The target is a serine hydrolase-domain-containing protein from Sordariomycetes.

Target sequence: MAEANAPPPATATAGESEAQQQQQQQPGEESDEPVIDGVVGFSQGGSMAAMLAAAMEIETMGQGLRPPPPEHAAWVSAVRRANSRRPLKFAVVYSGFYAPPEDLRWLYEPAKIATPTLHFIGSLDTVVDETRSQALVDRCQDPLVIVHPGGHYVPISKEWVMPLVGFIRKCVEGNV

Starting minibinder: SYELIEYKPKDTEKERSLKITLEDENGDKIVIVMKVKKKDGRDSSFLMIFVRYKGKVYALVLNI

The predicted pose of the binder on its target:
């Protein structure tokens, strides 16, 4: 009950600290609970990655809350619950774009996405042009943008993987 | 800090994929695998979720 970080209660009668020391259950990095650290997406999936990052942010990150409208409350609650209300550490977006339907605009405005994001944009991409990708970048508080001279694909040569490596390292440093 | 110790790209008619491994000075590793299916020679949209469980990272891929 309580190591799920429930809010409680109360006396949580759980109160005695030495008895908590008897708490053989130390939740830590090695706990049995899976943790979603980040997402990567390409094209429509890139836009979804940014959307998920935004939906999973908690109050203390955004300063301006993103209360979902009623028609979205159920899925937002489910997504947040899936990660025990932990925000993502990162989102990597290949050829993502900003074109939310009106009922999803609340995810991106007025508050920018606080989750660190890395955006790969192809300068020759004719499916998702650079302007549409930049529009998504502009809704992120802490974006890193890498432009490659290619089209609509995930660049996997070492030149374009090294920025990914650097970004992941930065976002997860200290997890050991 | 973590350093790149493995870099395995793959680019075939059916798939563009990447495996990378980062390792820190304690021997702890982060393995990232991206597998991108191709349709008609073009990368398909996907979403990948990175799940950490018992000190290891797993990728769950959803093709869209």
């Amino acid at each position: 009950m309580a190591e799920a970080n429930a809010p409680p209660p109360a006396t949580a009668t759980a109160g005695e600290s030495e008895a908590q020391q008897q708490q053989q259950q130390q939740p830590g990095e090695e706990s049995d609970e899976p943790v979603i650290d980040g997402v990567v997406g390409f094209s429509q999936g890139g836009s979804m990655a940014a959307m998920l990052a935004a939906a999973m942010e908690i109050e203390t990150m955004g300063q301006g809350l993103r209360p979902p409208p009623p028609e979205h409350a159920a899925w937002v609650s489910a997504v947040r619950r899936a990660n025990s209300r932990r925000p993502l550490k990162f989102a990597v977006v290949y050829s993502g774009f900003y074109a939310p339907p009106e009922d999803l605009r609340w995810l991106y405005e007025p508050a920018k996405i606080a989750t660190p994001t890395l955006h790969f944009i192809g300068s020759l991409d004719t499916v998702v042009d650079e302007t549409r990708s930049q529009a998504l970048v502009d809704r992120c508080q802490d974006p890193l943008v890498i432009v490659h001279p290619g089209g609509h694909y995930v660049p996997i040569s070492k030149e374009w993987v090294m920025p990914l490596v650097g970004f992941i390292r930065k976002c997860v440093e200290g997890n050991v | 800090s973590y350093e790149l110790i493995e870099y395995k790209p793959k680019d075939t008619e059916k798939e563009r994929s990447l495996k990378i491994t980062l390792e820190d000075e304690n021997g702890d590793k982060i393995v990232i695998v991206m597998k991108v299916k191709k349709k008609d020679g073009r990368d398909s949209s996907f979403l990948m979720i990175f799940v950490r469980y018992k000190g290891k990272v797993y990728a769950l891929v959803l093709n869209i």

All structures and outcomes here come from computation, and no affinity was measured.

## Variant 1: positions 9 and 36

P9→A and V36→A left the modelled interaction about as strong as before, so the starting design remained the incumbent. In the binder's first strand, alanine still reached the target's I156. In the third, the shorter side chain lost the target's V154, suggesting that this contact was dispensable.

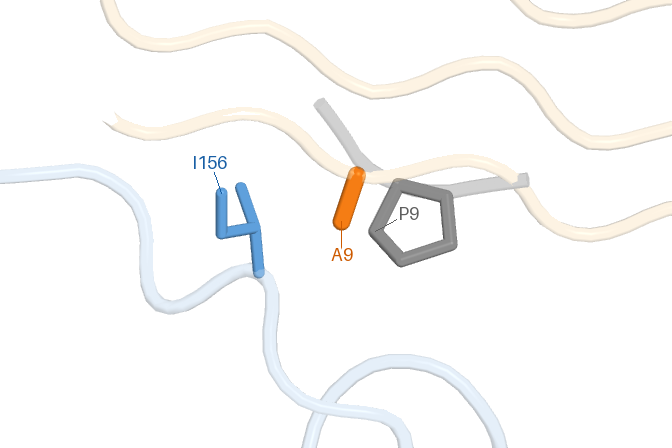
P9→A beside the target's I156, with the old side chain gray, the new one orange and target residues blue. Here and below, any dashes link polar atoms that lie close in one sampled model; only those that persist from model to model count as bonds in the text.

## Variant 2: positions 28 and 50

With D28→R and F50→L, the modelled interaction grew stronger, and this variant became the incumbent. Position 28 made no steady contact before or after. In the fourth strand, L50 gave up the target's V40 but kept touching G38 and F90, and still hydrogen-bonded to the backbone at D37 and G38. Leucine may fit more comfortably, though the pose shifted and neither mutation was tested alone.

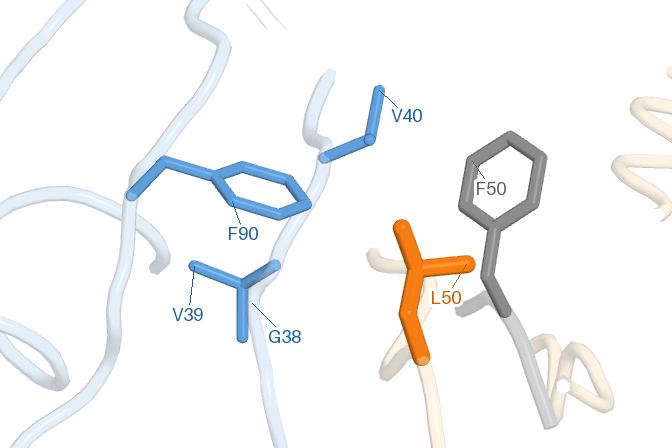
F50→L with target residues G38, V39, V40 and F90.

## Variant 3: positions 48 and 62

M48→F and L62→Y weakened the modelled interaction. F48 retained methionine's backbone pairing and side-chain contact with the target's V40, while loop position 62 still had no steady partner. The binder shifted, but the contacts do not explain the decline.

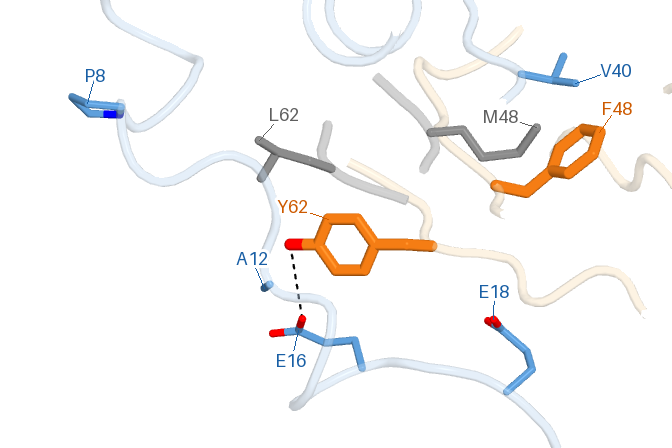
M48→F and L62→Y with target residues P8, A12, E16, E18 and V40.

## Variant 4: positions 53 and 59

Y53→V and A59→N produced a stronger modelled interaction, and both were carried forward. Tyrosine had lain against the target's D32, E33 and P34; valine kept just P34, a suitable partner for a small nonpolar group. N59, in the fifth strand, made no steady contact. As the pose shifted, the binder's E3 gained a salt bridge to the target's R169 and its L47 reached V39, so the benefit may have been indirect.

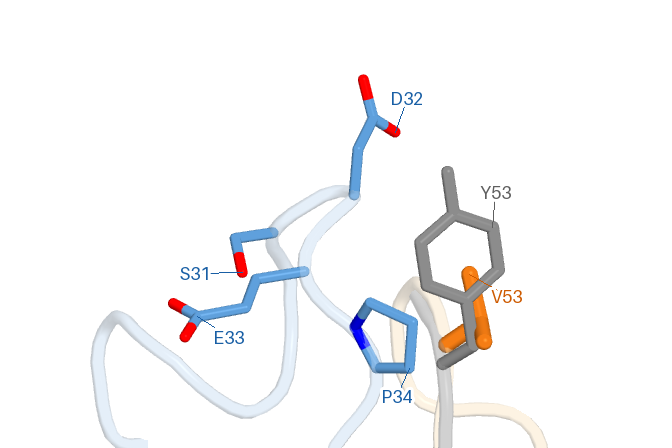
Y53→V with target residues S31, D32, E33 and P34.

## Variant 5: positions 10 and 50

The modelled interaction weakened with K10→H and L50→Y. Position 10 only grazed the target's I156 either way. Y50 preserved the backbone bonds but exchanged the target's F90 for V40, perhaps because the larger ring could not sit where leucine did. Salt bridges from the binder's E3 and R28 to the target's R169 and E30 also disappeared.

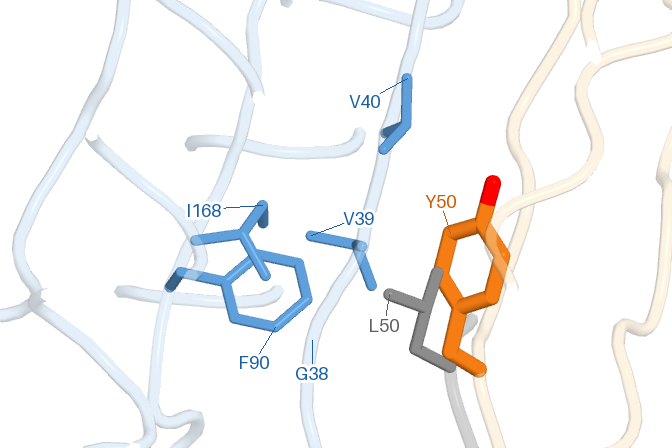
L50→Y with target residues G38, V39, V40, F90 and I168.

## Variant 6: positions 45 and 53

Combining S45→L with V53→I made the modelled interaction weaker. I53 touched the target's P34 just as valine had. The clearer change was in the loop before the fourth strand, where serine had hydrogen-bonded to the target's backbone at F42 and G45. Leucine, lacking a hydroxyl, merely rested against Q44.

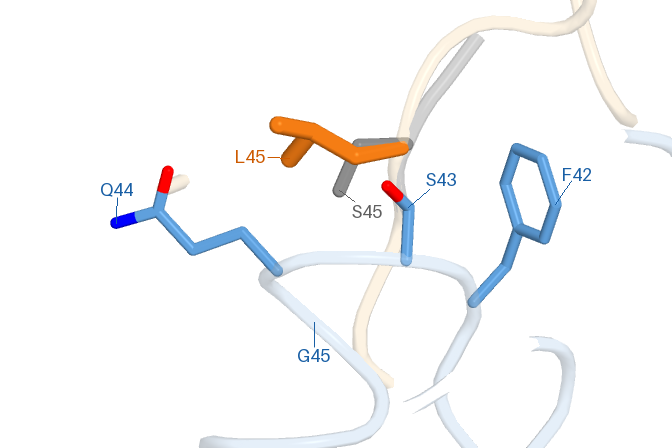
S45→L with target residues F42, S43, Q44 and G45.

## Variant 7: positions 43 and 64

D43→S and I64→S also gave a weaker modelled interaction. In its loop, aspartate had touched the target's F42 and Y153 and hydrogen-bonded to the backbone of V154; serine kept only F42. At the binder's C-terminus, S64 lost isoleucine's nonpolar contact with the target's M48. Either loss could have mattered.

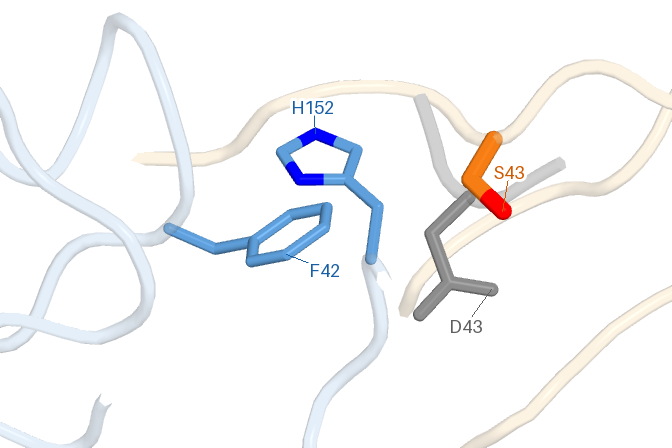
D43→S with the target's F42 and H152, the old binder overlaid on the new pose.

## Variant 8: positions 1 and 50

After S1→K and L50→D, the modelled interaction was much weaker. The terminal K1 gained a backbone hydrogen bond to the target's E173. However, D50 lost both the F90 contact and the backbone pairing with D37 and G38, and the pose moved. A charged carboxylate is probably costly in this nonpolar spot.

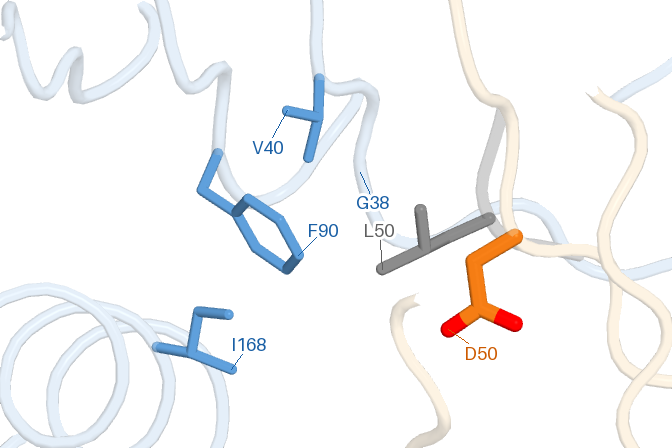
L50→D with target residues G38, V40, F90 and I168.

## Variant 9: positions 47 and 52

L47→Q and R52→D, both in the fourth strand, sharply weakened the modelled interaction. Leucine had nestled among the target's V39, G45, M48 and A49, all of which polar glutamine abandoned. Arginine had formed a salt bridge with the target's D37 and paired with the backbone of V35. Aspartate lost both, plausibly repelled by the acidic D37 and E29.

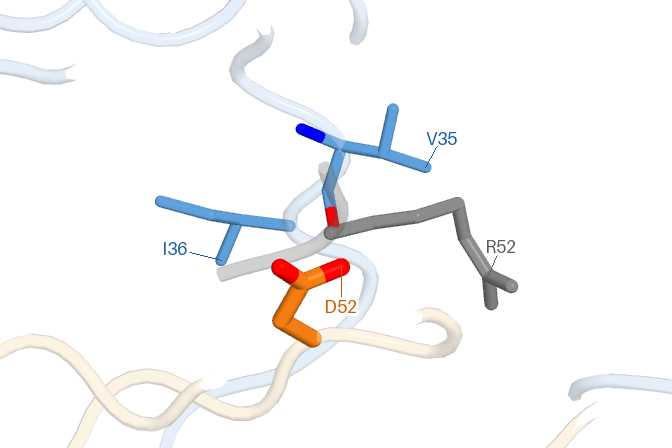
R52→D with the target's V35 and I36, the old binder overlaid on the new pose.

## Variant 10: positions 32 and 62

A weaker modelled interaction followed I32→F and L62→P. In the third strand, isoleucine had only brushed the target's I168, whereas phenylalanine pressed against V40, L164 and I168. Position 62 still lacked a steady contact. The ring may have crowded the interface, or proline may have disturbed the binder's tail.

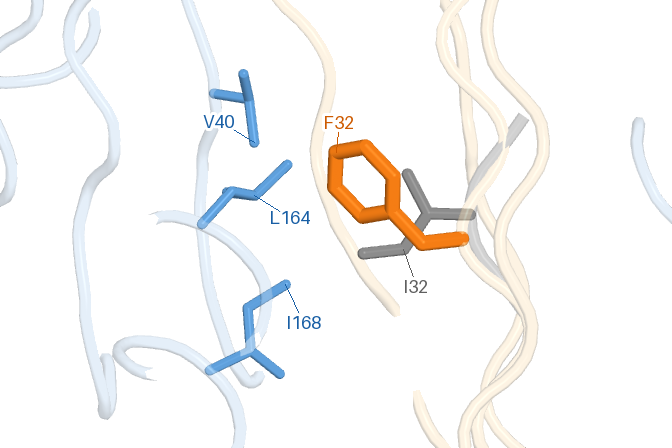
I32→F with the target's V40, L164 and I168, the old binder overlaid on the new pose.

## Variant 11: positions 4 and 44

With L4→V and S44→F, the modelled interaction became far weaker. From the first strand, leucine had spanned M162 and V165 on a target helix; the shorter valine reached only V165. Loop position 44 hardly met the target's F42 in either form. The binder's L47 also lost the target's V39 and G45, but these changes do not clearly explain so large a drop.

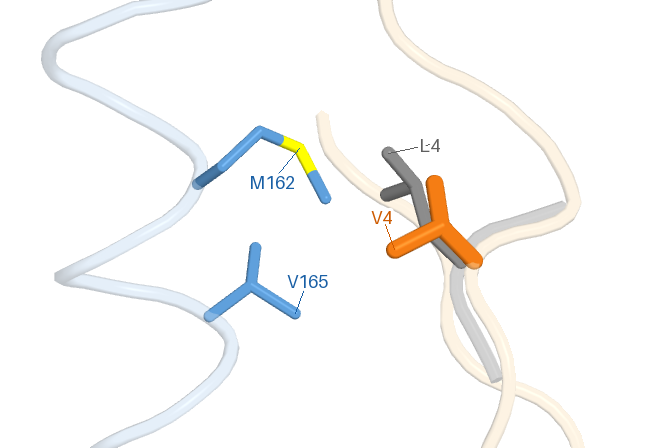
L4→V with the target's M162 and V165, the old binder overlaid on the new pose.

## Variant 12: positions 17 and 62

S17→V and L62→F made no appreciable difference to the modelled interaction, and the incumbent stayed. Position 17, in the second strand, remained at the fringe of the target's I156, and F62 found no steady partner. The added hydrophobicity apparently had little to engage.

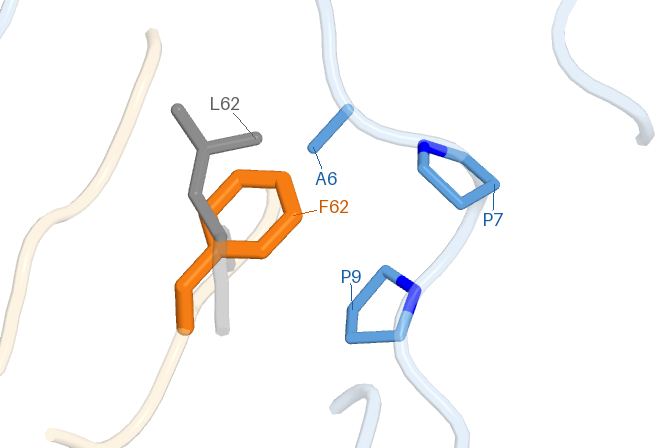
L62→F with the target's A6, P7 and P9, the old binder overlaid on the new pose.

## Variant 13: positions 18 and 50

L18→Y and L50→P left the modelled interaction greatly weakened. In the second strand, Y18 kept the target's I156 and V161, added L164 and hydrogen-bonded to Y94. Meanwhile P50 lost F90 and the backbone bonds to D37 and G38, and the pose shifted. Proline has no backbone NH to donate, so broken strand pairing is the likelier cause.

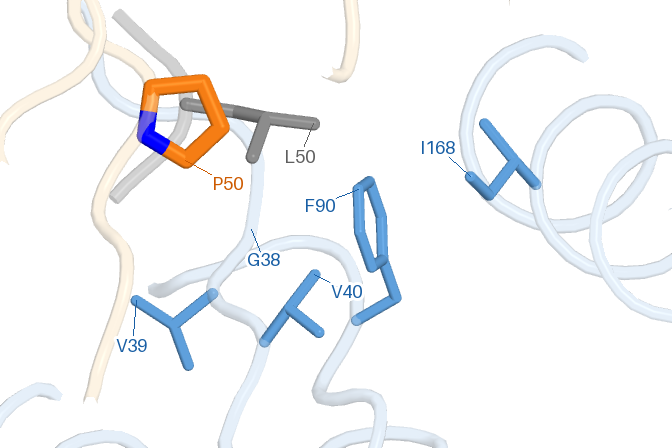
L50→P with target residues G38, V39, V40, F90 and I168.

## Variant 14: positions 50 and 54

The modelled interaction was weaker with L50→M and K54→Y. Methionine preserved leucine's backbone bonds and its contact with the target's F90. In the following loop, Y54 still paired with the target's S31 backbone and touched D32, but lost lysine's salt bridge to D32. The missing charge may have mattered, though the pose also moved.

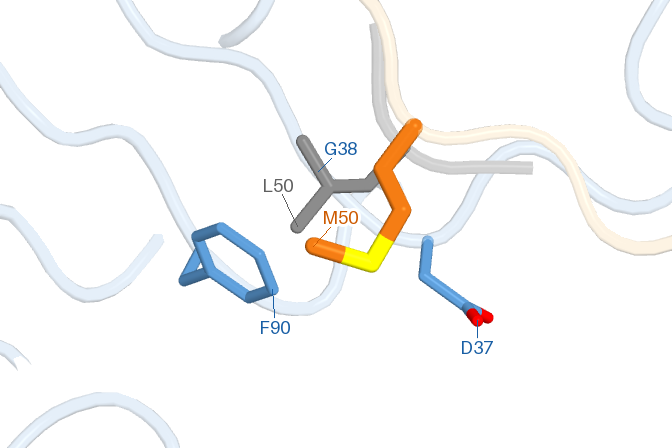
L50→M with the target's D37, G38 and F90, the old binder overlaid on the new pose.

## Variant 15: positions 30 and 45

I30→M and S45→N reduced the strength of the modelled interaction. In the third strand, M30 maintained contact with the target's V172. N45 hydrogen-bonded to the target's S43 and Q44 in place of serine's bonds to F42 and G45. Together with the leucine variant, this suggests that the site suits serine's particular reach, and that polarity alone is not enough.

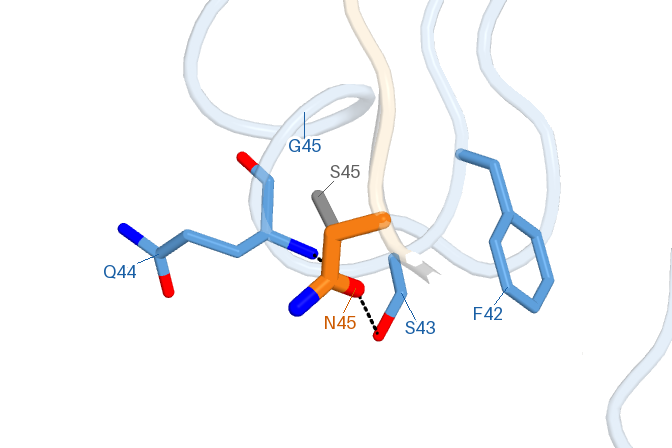
S45→N with target residues F42, S43, Q44 and G45.

## Variant 16: positions 25 and 47

E25→V and L47→R caused a steep weakening of the modelled interaction. Loop position 25 had no steady contact in either form. R47 formed a backbone bond with the target's F42 but left leucine's nonpolar niche, and the binder's S45 lost its hydrogen bonds as the pose shifted. Like glutamine, arginine seems too polar here.

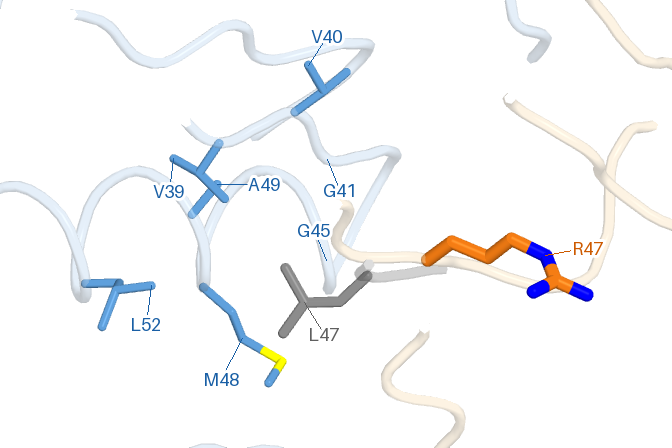
L47→R with target residues V39, V40, G41, G45, M48, A49 and L52.

## Variant 17: positions 43 and 46

Pairing D43→S with F46→H yielded a much weaker modelled interaction. S43 again lost the target's Y153 and V154. At the start of the fourth strand, H46 kept the backbone pairing with the target's F42 but lost phenylalanine's side-chain contacts with V40, G41, F42 and V154. The drop exceeded that of the earlier D43→S variant, hinting that the nonpolar ring matters.

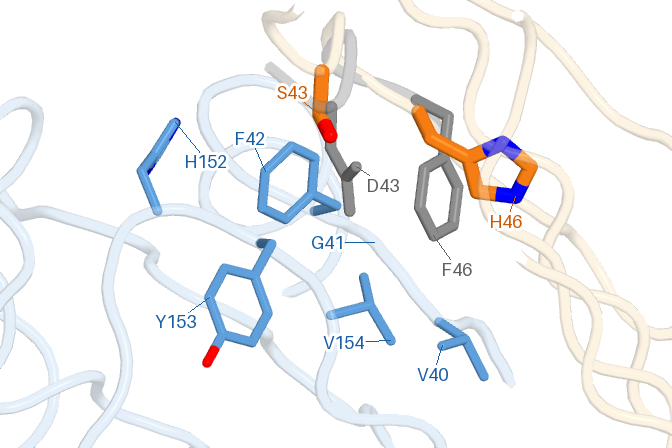
F46→H and D43→S with the target's V40, G41, F42, H152, Y153 and V154, the old binder overlaid on the new pose.

## The resulting design

Variant 4 was the best overall, carrying D28→R, F50→L, Y53→V and A59→N. Its interface was confidently predicted, and its modelled interaction was far stronger than the starting design's.

Final sequence: SYELIEYKPKDTEKERSLKITLEDENGRKIVIVMKVKKKDGRDSSFLMILVRVKGKVYNLVLNI

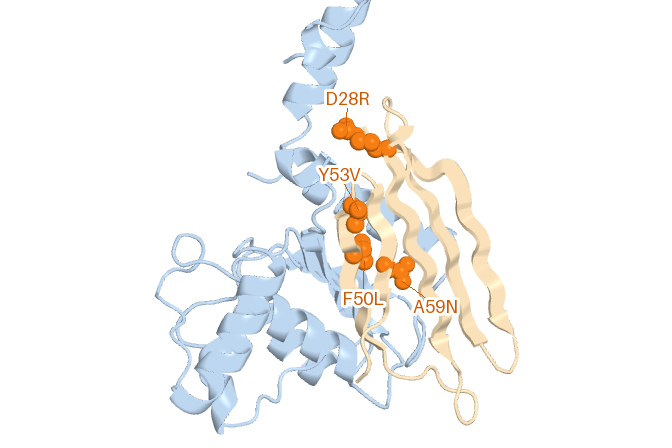
The final complex, with the target pale blue, the binder pale orange and side chains that differ from the start as orange spheres.

## What this target wants

Because mutations came in pairs, preferences at single positions are inferences. The predictions favor a binder strand that pairs with the target's backbone from V35 to F42. Along it, they favor phenylalanine at binder position 46, leucine at 47 and 50, and a small nonpolar residue at 53.

Around that strand, they favor positive binder residues R52, K54 and R28 facing the target's D37, D32 and E30. The binder's D43 and S45 supply hydrogen bonds to the target's backbone, while its L4 covers the target's M162 and V165.

The predictions argue against proline in the paired strand, polar or charged side chains at binder positions 46, 47 and 50, and an acid at 52. Extra bulk was no dependable gain, even when it added contacts.